# Changing a helical minibinder against NXN

The binder covers a largely hydrophobic stretch of helix on NXN, from the salmon louse Lepeophtheirus salmonis, and extends onto neighboring loops and charged side chains. It is a 66-residue minibinder with two helices.

Target sequence: MLSNWIHDSMRHLCTSYSYLSQISAVLSNISKRNEQILIEFPLSSSTRRKPVRYHHKISTKTHKIMDLLANVQLIKADGSEHSADSILGKAEIICFYFSAHWCPPCRAFTPVLKDFYEEAAEQGVEIIFVSSDRSLEDQISYMKSSHGNWAAIKFGNDIAPALKKKFEISGIPALIVINKKTGSIITKQGRNDIQSKGPGCIDMWKSQ

Starting binder: MTELEEALQQLLSIREQIERDWNELAEQGGGEETEYGKMLIPIWDMATDAIILVRRLIEEERRRNQ

Modelled complex:
């Protein structure tokens, strides 16, 4: 209906402006002590914003993660198939990486995750790509173009949508960090941890 | 947590919200082609540039305090 179009367009404009205002407010709050911010981001808003408390629900999981993956074939970029035991057998930490090639933010984050993985793999961190791509061909093409040497849930396996539901994935890219032994979620904000602390976040993850 | 570290977390959260909105559009096959998707991309870029800058400032402050 035409009225729904108008409502959607106005909401989208308001939401976009809200994002800009939020970014400006954050930068304005710290600009008094950091002159570099004023040079690179001219501040146009006087609106001040208190820190937003980020709510993270910690879901305790008692099921062994390896039981969920017991009959799931994992696939690598070269098309080879592997058991979950062979990929994850020596891992201390399992990260489920929810991503897709059609997603520009995912394409931007994947190289960062690849660089992180080069150090993290030696520290017992393993990554499993959970694709939202629309075909096996798209999934493999994405892995070949930018992924590190980690495995993925093979396209078409029902475990992929089950994992999205289990971890309440509302958007991508998302990185869910799991303690392999307990199956407990260490964090649903693994992307943020990597971007803010780099490889330094691994010790924090292991202490949980 | 310092003011810079708090700012970093806020910027990351804002960018994540932008990404969720864009991802919803893109799953329908048209994120980059929609008017809303076109509006979100430069805002996402701005958030990303701000994140990179603030991370640099945090690292510089930490090195001065060592």
């Amino acid at each position: 209906m035409l009225s729904n179009w108008i409502h959607d367009s106005m909401r989208h404009l308001c939401t976009s402006y809200s994002y800009l205002s939020q970014i400006s407010a954050v930068l304005s709050n710290i600009s008094k002590r950091n002159e570099q911010i004023l040079i690179e981001f001219p501040l146009s808003s006087s609106t001040r914003r208190k820190p937003v408390r980020y709510h993270h629900k910690i879901s305790t999981k008692t099921h062994k993660i390896m039981d969920l993956l017991a009959n799931v074939q994992l696939i690598k970029a070269d098309g080879s198939e592997h058991s979950a035991d062979s990929i994850l057998g020596k891992a201390e930490i399992i990260c489920f990486y929810f991503s897709a090639h059609w997603c520009p933010p995912c394409r931007a984050f994947t190289p960062v995750l690849k660089d992180f993985y080069e150090e993290a793999a030696e520290q017992g961190v393993e990554i499993i790509f959970v694709s939202s791509d629309r075909s096996l061909e798209d999934q493999i093409s994405y892995m070949k173009s930018s992924h590190g040497n980690w495995a993925a849930i093979k396209f078409g396996n029902d475990i992929a949508p089950a994992l999205k539901k289990k971890f309440e994935i509302s958007g991508i890219p998302a990185l869910i960090v799991i303690n392999k032994k307990t199956g407990s979620i260490i964090t649903k904000q693994g992307r943020n941890d990597i971007q803010s602390k780099g490889p330094g976040c691994i010790d924090m993850w292991k202490s949980q | 947590m310092t003011e810079l570290e708090e700012a970093l977390q806020q910027l990351l959260s804002i960018r994540e919200q932008i990404e969720r909105d864009w991802n919803e559009l893109a799953e329908q096959g048209g994120g980059e082609e929609t008017e809303y998707g076109k509006m979100l991309i430069p805002i996402w870029d701005m958030a990303t540039d701000a994140i990179i800058l603030v991370r640099r400032l945090i690292e510089e402050e930490r090195r001065r305090n060592q």

All structures and binding changes here are computed predictions, and none has been confirmed by experiment. Each variant makes two changes in the binder and is compared with the parent, the best design up to that point.

Variant 1. With Ala7→Met/Ile14→Met, predicted affinity decreases. On the first helix, Ala7 rests against target Ile30, whereas Met7 reaches target Val26 and Asn29. Met14 keeps the contacts of Ile14 with target Gln22 and Ile23 and adds Tyr19. The binder shifts, however, and its Gln10 and Leu11 lose packing, suggesting that longer side chains disturb the fit. The starting design remains the parent.

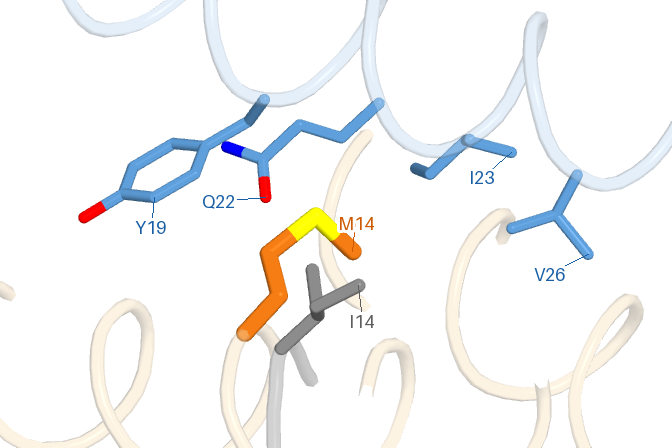
Ile14→Met beside target Tyr19, Gln22, Ile23 and Val26, with the old side chain gray, the new one orange and target residues blue. Each close-up shows one of several predicted models, with close polar atoms joined by dashes; the text counts only contacts that most of the models share.

Variant 2. Leu8→Ile/Tyr36→Trp is computed to be neutral and is not kept. Binder position 8 has no stable contact in either form. On the second helix, Trp36 lies against target His12 and Thr15 just as tyrosine does, so the larger ring finds no new partner.

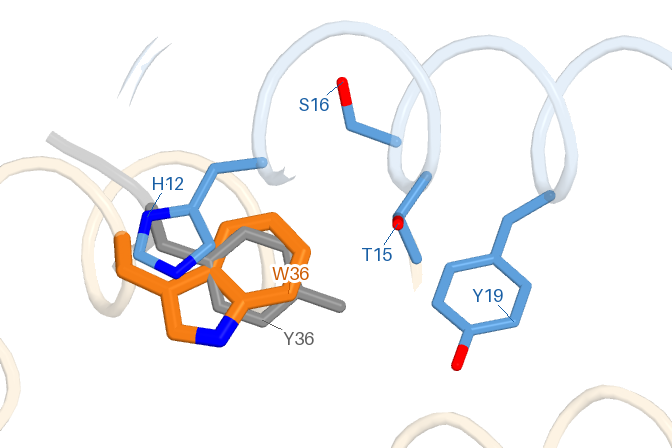
Tyr36→Trp near target His12, Thr15, Ser16 and Tyr19.

Variant 3. Glu3→Gln/Gln10→Asn leaves predicted affinity about the same. Glu3 only grazes target Ile30 and Arg33, while Gln3 packs against Ile30 and hydrogen-bonds to the target backbone at Asn29. The shorter Asn10 nearly loses touch with target Val26, and some packing elsewhere disappears. Gains and losses may cancel, and the parent stays.

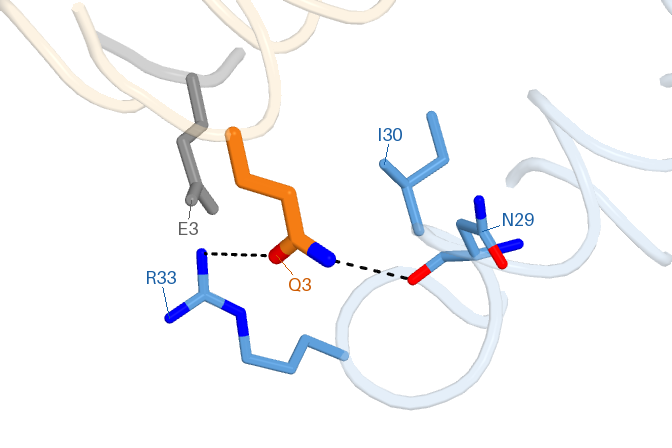
Glu3→Gln with target Asn29, Ile30 and Arg33.

Variant 4. Gln10→Asn/Glu16→Ile is expected to bind about as well as the parent and is set aside. Asn10 again withdraws from target Val26, and Ile16 gives up the glutamate's faint contacts with target Gln189 and Asn192. These interactions appear to contribute little.

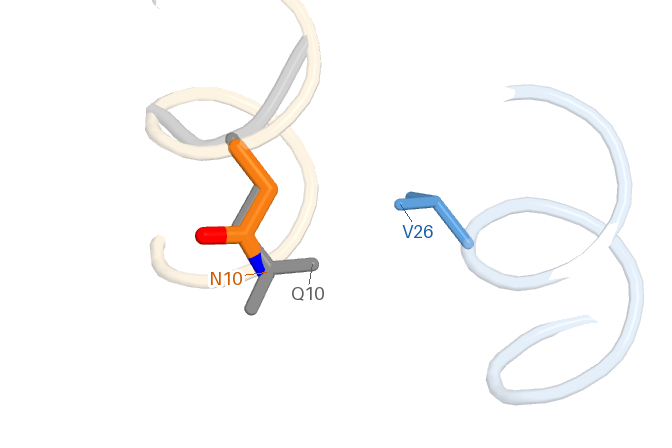
Gln10→Asn beside target Val26, with the old binder superimposed on the new pose.

Variant 5. Glu3→Arg/Ala7→Ile is computed to be unfavorable and is dropped. No reliable binding pose emerges, so any explanation rests on the parent. Arginine would bring positive charge near target Arg33, and branched isoleucine could crowd target Ile30 where alanine fits.

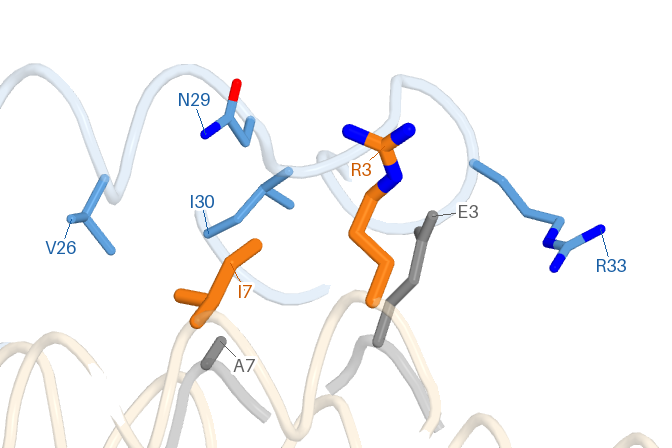
Glu3→Arg/Ala7→Ile with target Val26, Asn29, Ile30 and Arg33.

Variant 6. Ala7→Val/Ala50→Glu is expected to be a weaker binder. Its placement is uncertain. In the parent, which is retained, Ala50 on the second helix sits against target Leu27 and Phe41, a hydrophobic site where a carboxylate would probably be costly. Position 7 is also enlarged again, so either change could be responsible.

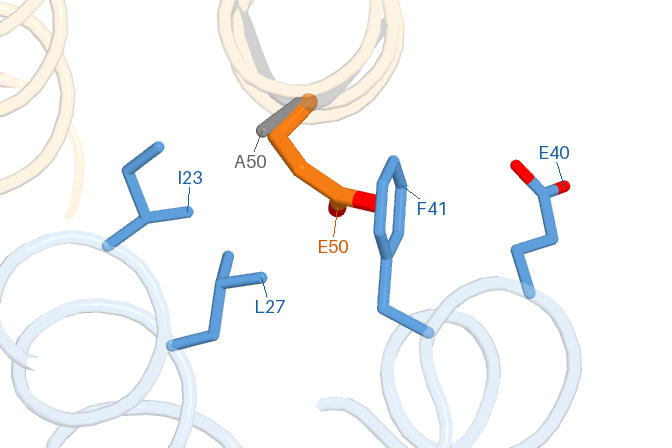
Ala50→Glu near target Ile23, Leu27, Glu40 and Phe41, with the variant superimposed on the parent's pose.

Variant 7. Predicted affinity decreases sharply with Ile14→Arg/Arg15→Met, which is discarded. The model cannot place this variant with confidence. Arg14 would put a charge where isoleucine covers target Gln22 and Ile23. Met15 would remove a possible repulsion from target Arg191, but also the hydrogen bond to target Gln195.

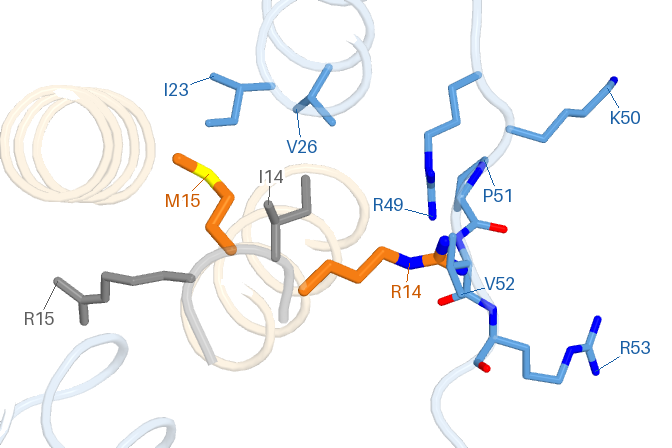
Ile14→Arg/Arg15→Met superimposed on the parent's pose, with target Ile23, Val26 and Arg49 through Arg53.

Variant 8. Gln10→Glu/Leu12→Ile makes little difference to predicted affinity, and the parent stays. Glu10 packs against target Val26 as glutamine does, while Ile12 loses the leucine's contacts with target Asn192 and Gln195. That patch seems dispensable.

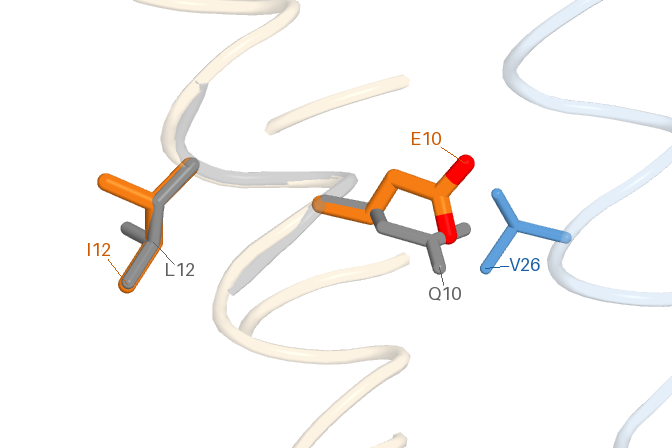
Gln10→Glu beside target Val26, with the old binder superimposed on the new pose.

Variant 9. With Trp22→Tyr/Asn23→Ser, predicted affinity increases greatly. These first-helix neighbors effectively trade partners. Previously, Trp22 lies on target Pro104 and Asn23 hydrogen-bonds to the backbone of target Ile172. Now Tyr22 makes that hydrogen bond while packing against target Trp102, Cys103 and Ile172, and Ser23 takes over Pro104. As the binder shifts, its Glu19 reaches target Trp102 and its Arg15 moves from target Arg191 to Arg134. Tyrosine plausibly suits this site by pairing a ring for packing with a hydroxyl for the backbone, though serine may share the credit. This variant becomes the parent.

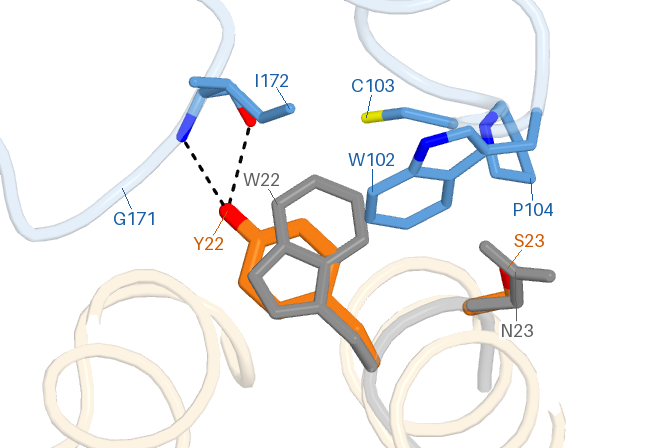
Trp22→Tyr/Asn23→Ser with target Trp102, Cys103, Pro104, Gly171 and Ile172, the old binder superimposed on the new pose.

Variant 10. Tyr22→Leu/Thr48→Asn is computed to be strongly unfavorable and is not kept. Leu22 touches target Pro105 but loses the tyrosine's packing and hydrogen bond, and binder Arg15 and Glu19 return toward target Arg191. Since binder position 48 has no stable contact either way, losing tyrosine is the likelier cause.

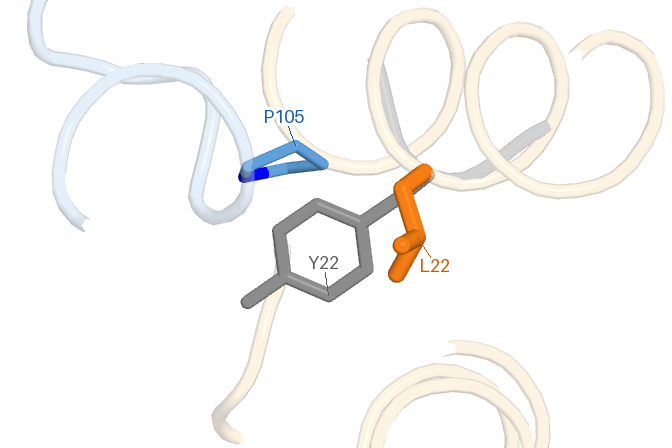
Tyr22→Leu beside target Pro105, with the old binder superimposed on the new pose.

Variant 11. Ile41→Val/Asp49→Gln is expected to be a weaker binder, so the parent stays. On the second helix, Val41 keeps the isoleucine's contacts with target Ser170 and Ile172 and adds Gly171. Gln49 meets target Phe41 as aspartate does. These contacts do not explain the decline, although the lost negative charge could matter.

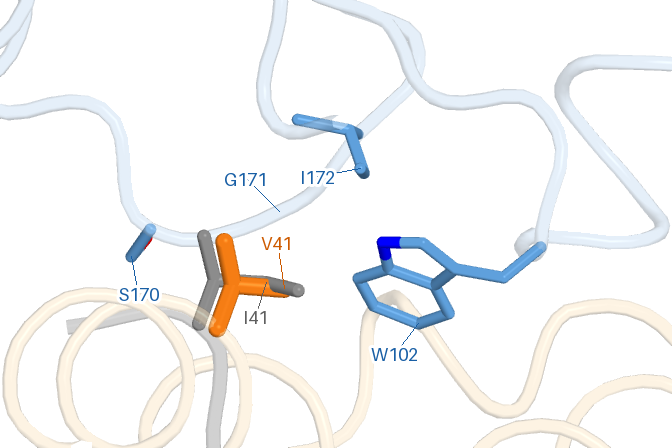
Ile41→Val with target Trp102, Ser170, Gly171 and Ile172.

Variant 12. Gln17→Asn/Met46→Glu is computed to be favorable. Asn17 keeps the glutamine's packing against target Tyr19 and adds a hydrogen bond involving the backbone. Glu46 gives up the methionine's packing against target Leu20 and Ile23, only brushing them, while nearby binder Asp49 gains contact with target Arg53. The new interactions may outweigh the lost packing, but neither change is tested alone. Both carry forward in the new parent.

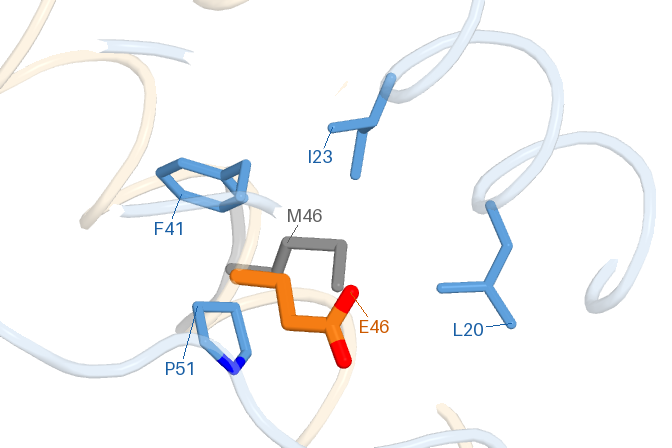
Met46→Glu near target Leu20, Ile23, Phe41 and Pro51.

Variant 13. Thr48→Glu/Ile51→Val decreases predicted affinity and is dropped. Neither original residue has a stable target contact, and of the replacements only Glu48 grazes the target, at Phe155. Binder Asp49, however, loses its packing and salt bridge with target Arg53, which suggests an indirect cost.

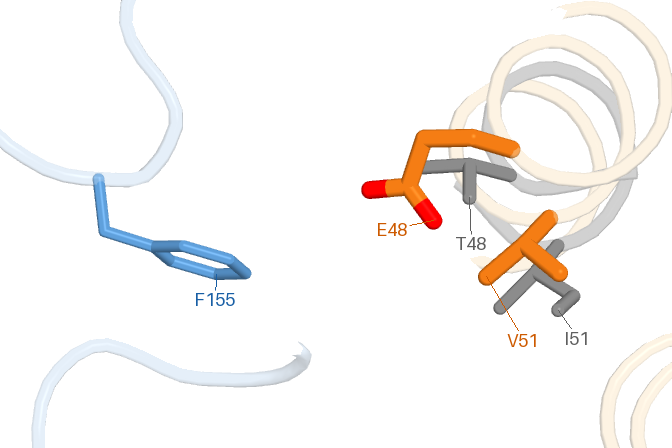
Thr48→Glu/Ile51→Val with target Phe155.

Variant 14. Asp45→Lys/Thr48→Glu is expected to be a much weaker binder and is not kept. Asp45 forms a salt bridge with target Lys164, whereas neither Lys45 nor Glu48 finds a stable partner. The pose shifts, breaking the salt bridge between binder Glu19 and target Arg134. The decline exceeds that of variant 13, which also carries Glu48, pointing to the charge reversal as an added cost.

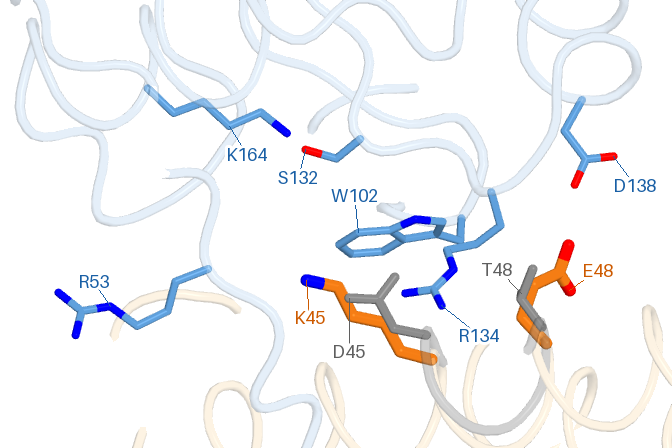
Asp45→Lys/Thr48→Glu with target Arg53, Trp102, Ser132, Arg134, Asp138 and Lys164.

Variant 15. For Pro42→Ala/Ile52→Lys, predicted affinity decreases. Ala42 loses the proline's packing against target Ser170, and binder position 52 has no stable contact before or after. Binder Glu19 leaves target Trp102 and Arg134 as the pose shifts. The rigid proline may help position the second helix, and the parent is retained.

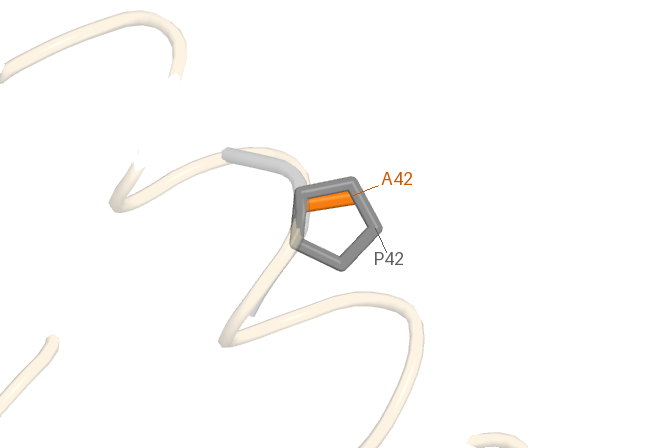
Pro42→Ala with the old binder superimposed on the new pose and no target residue close enough to draw.

The best design is variant 12, which carries Gln17→Asn/Trp22→Tyr/Asn23→Ser/Met46→Glu. It has a confidently modelled interface and is expected to be a much stronger binder than the starting design.

Final binder: MTELEEALQQLLSIRENIERDYSELAEQGGGEETEYGKMLIPIWDEATDAIILVRRLIEEERRRNQ

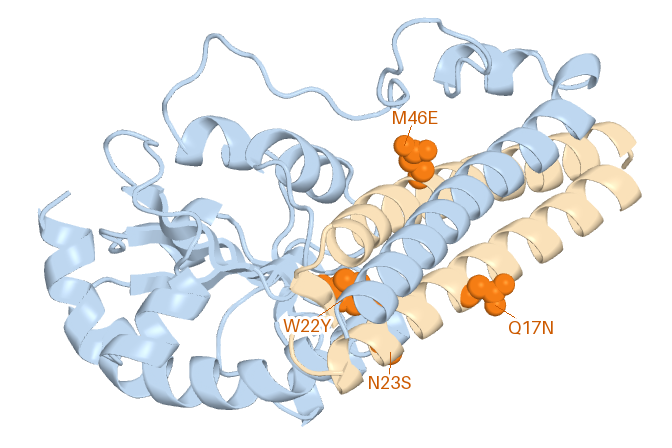
The final complex, with the target pale blue, the binder pale orange and side chains that differ from the start as orange spheres.

Against this target, the predictions favor a close hydrophobic fit along its helical face: binder Leu11 and Ile14 at target Ile23, and small alanines at binder positions 7 and 50 facing target Ile30, Leu27 and Phe41. At the target's Trp102 and Ile172 loops, they favor binder Tyr22, able both to pack and to hydrogen-bond, with Ser23 beside it and Ile41 and Pro42 near target Ser170. Binder Asn17, gained together with Glu46, supplies a polar contact at target Tyr19. Acidic side chains at binder positions 19, 45 and 49 complement target Arg134, Lys164 and Arg53, respectively.

Binder positions 8, 10, 12, 16 and 36 appear tolerant of the changes tried. Although paired changes leave individual effects uncertain, the predictions argue against enlarging Ala7, placing charge at 14 or 50, or giving up Tyr22, Pro42 or the acid at 45.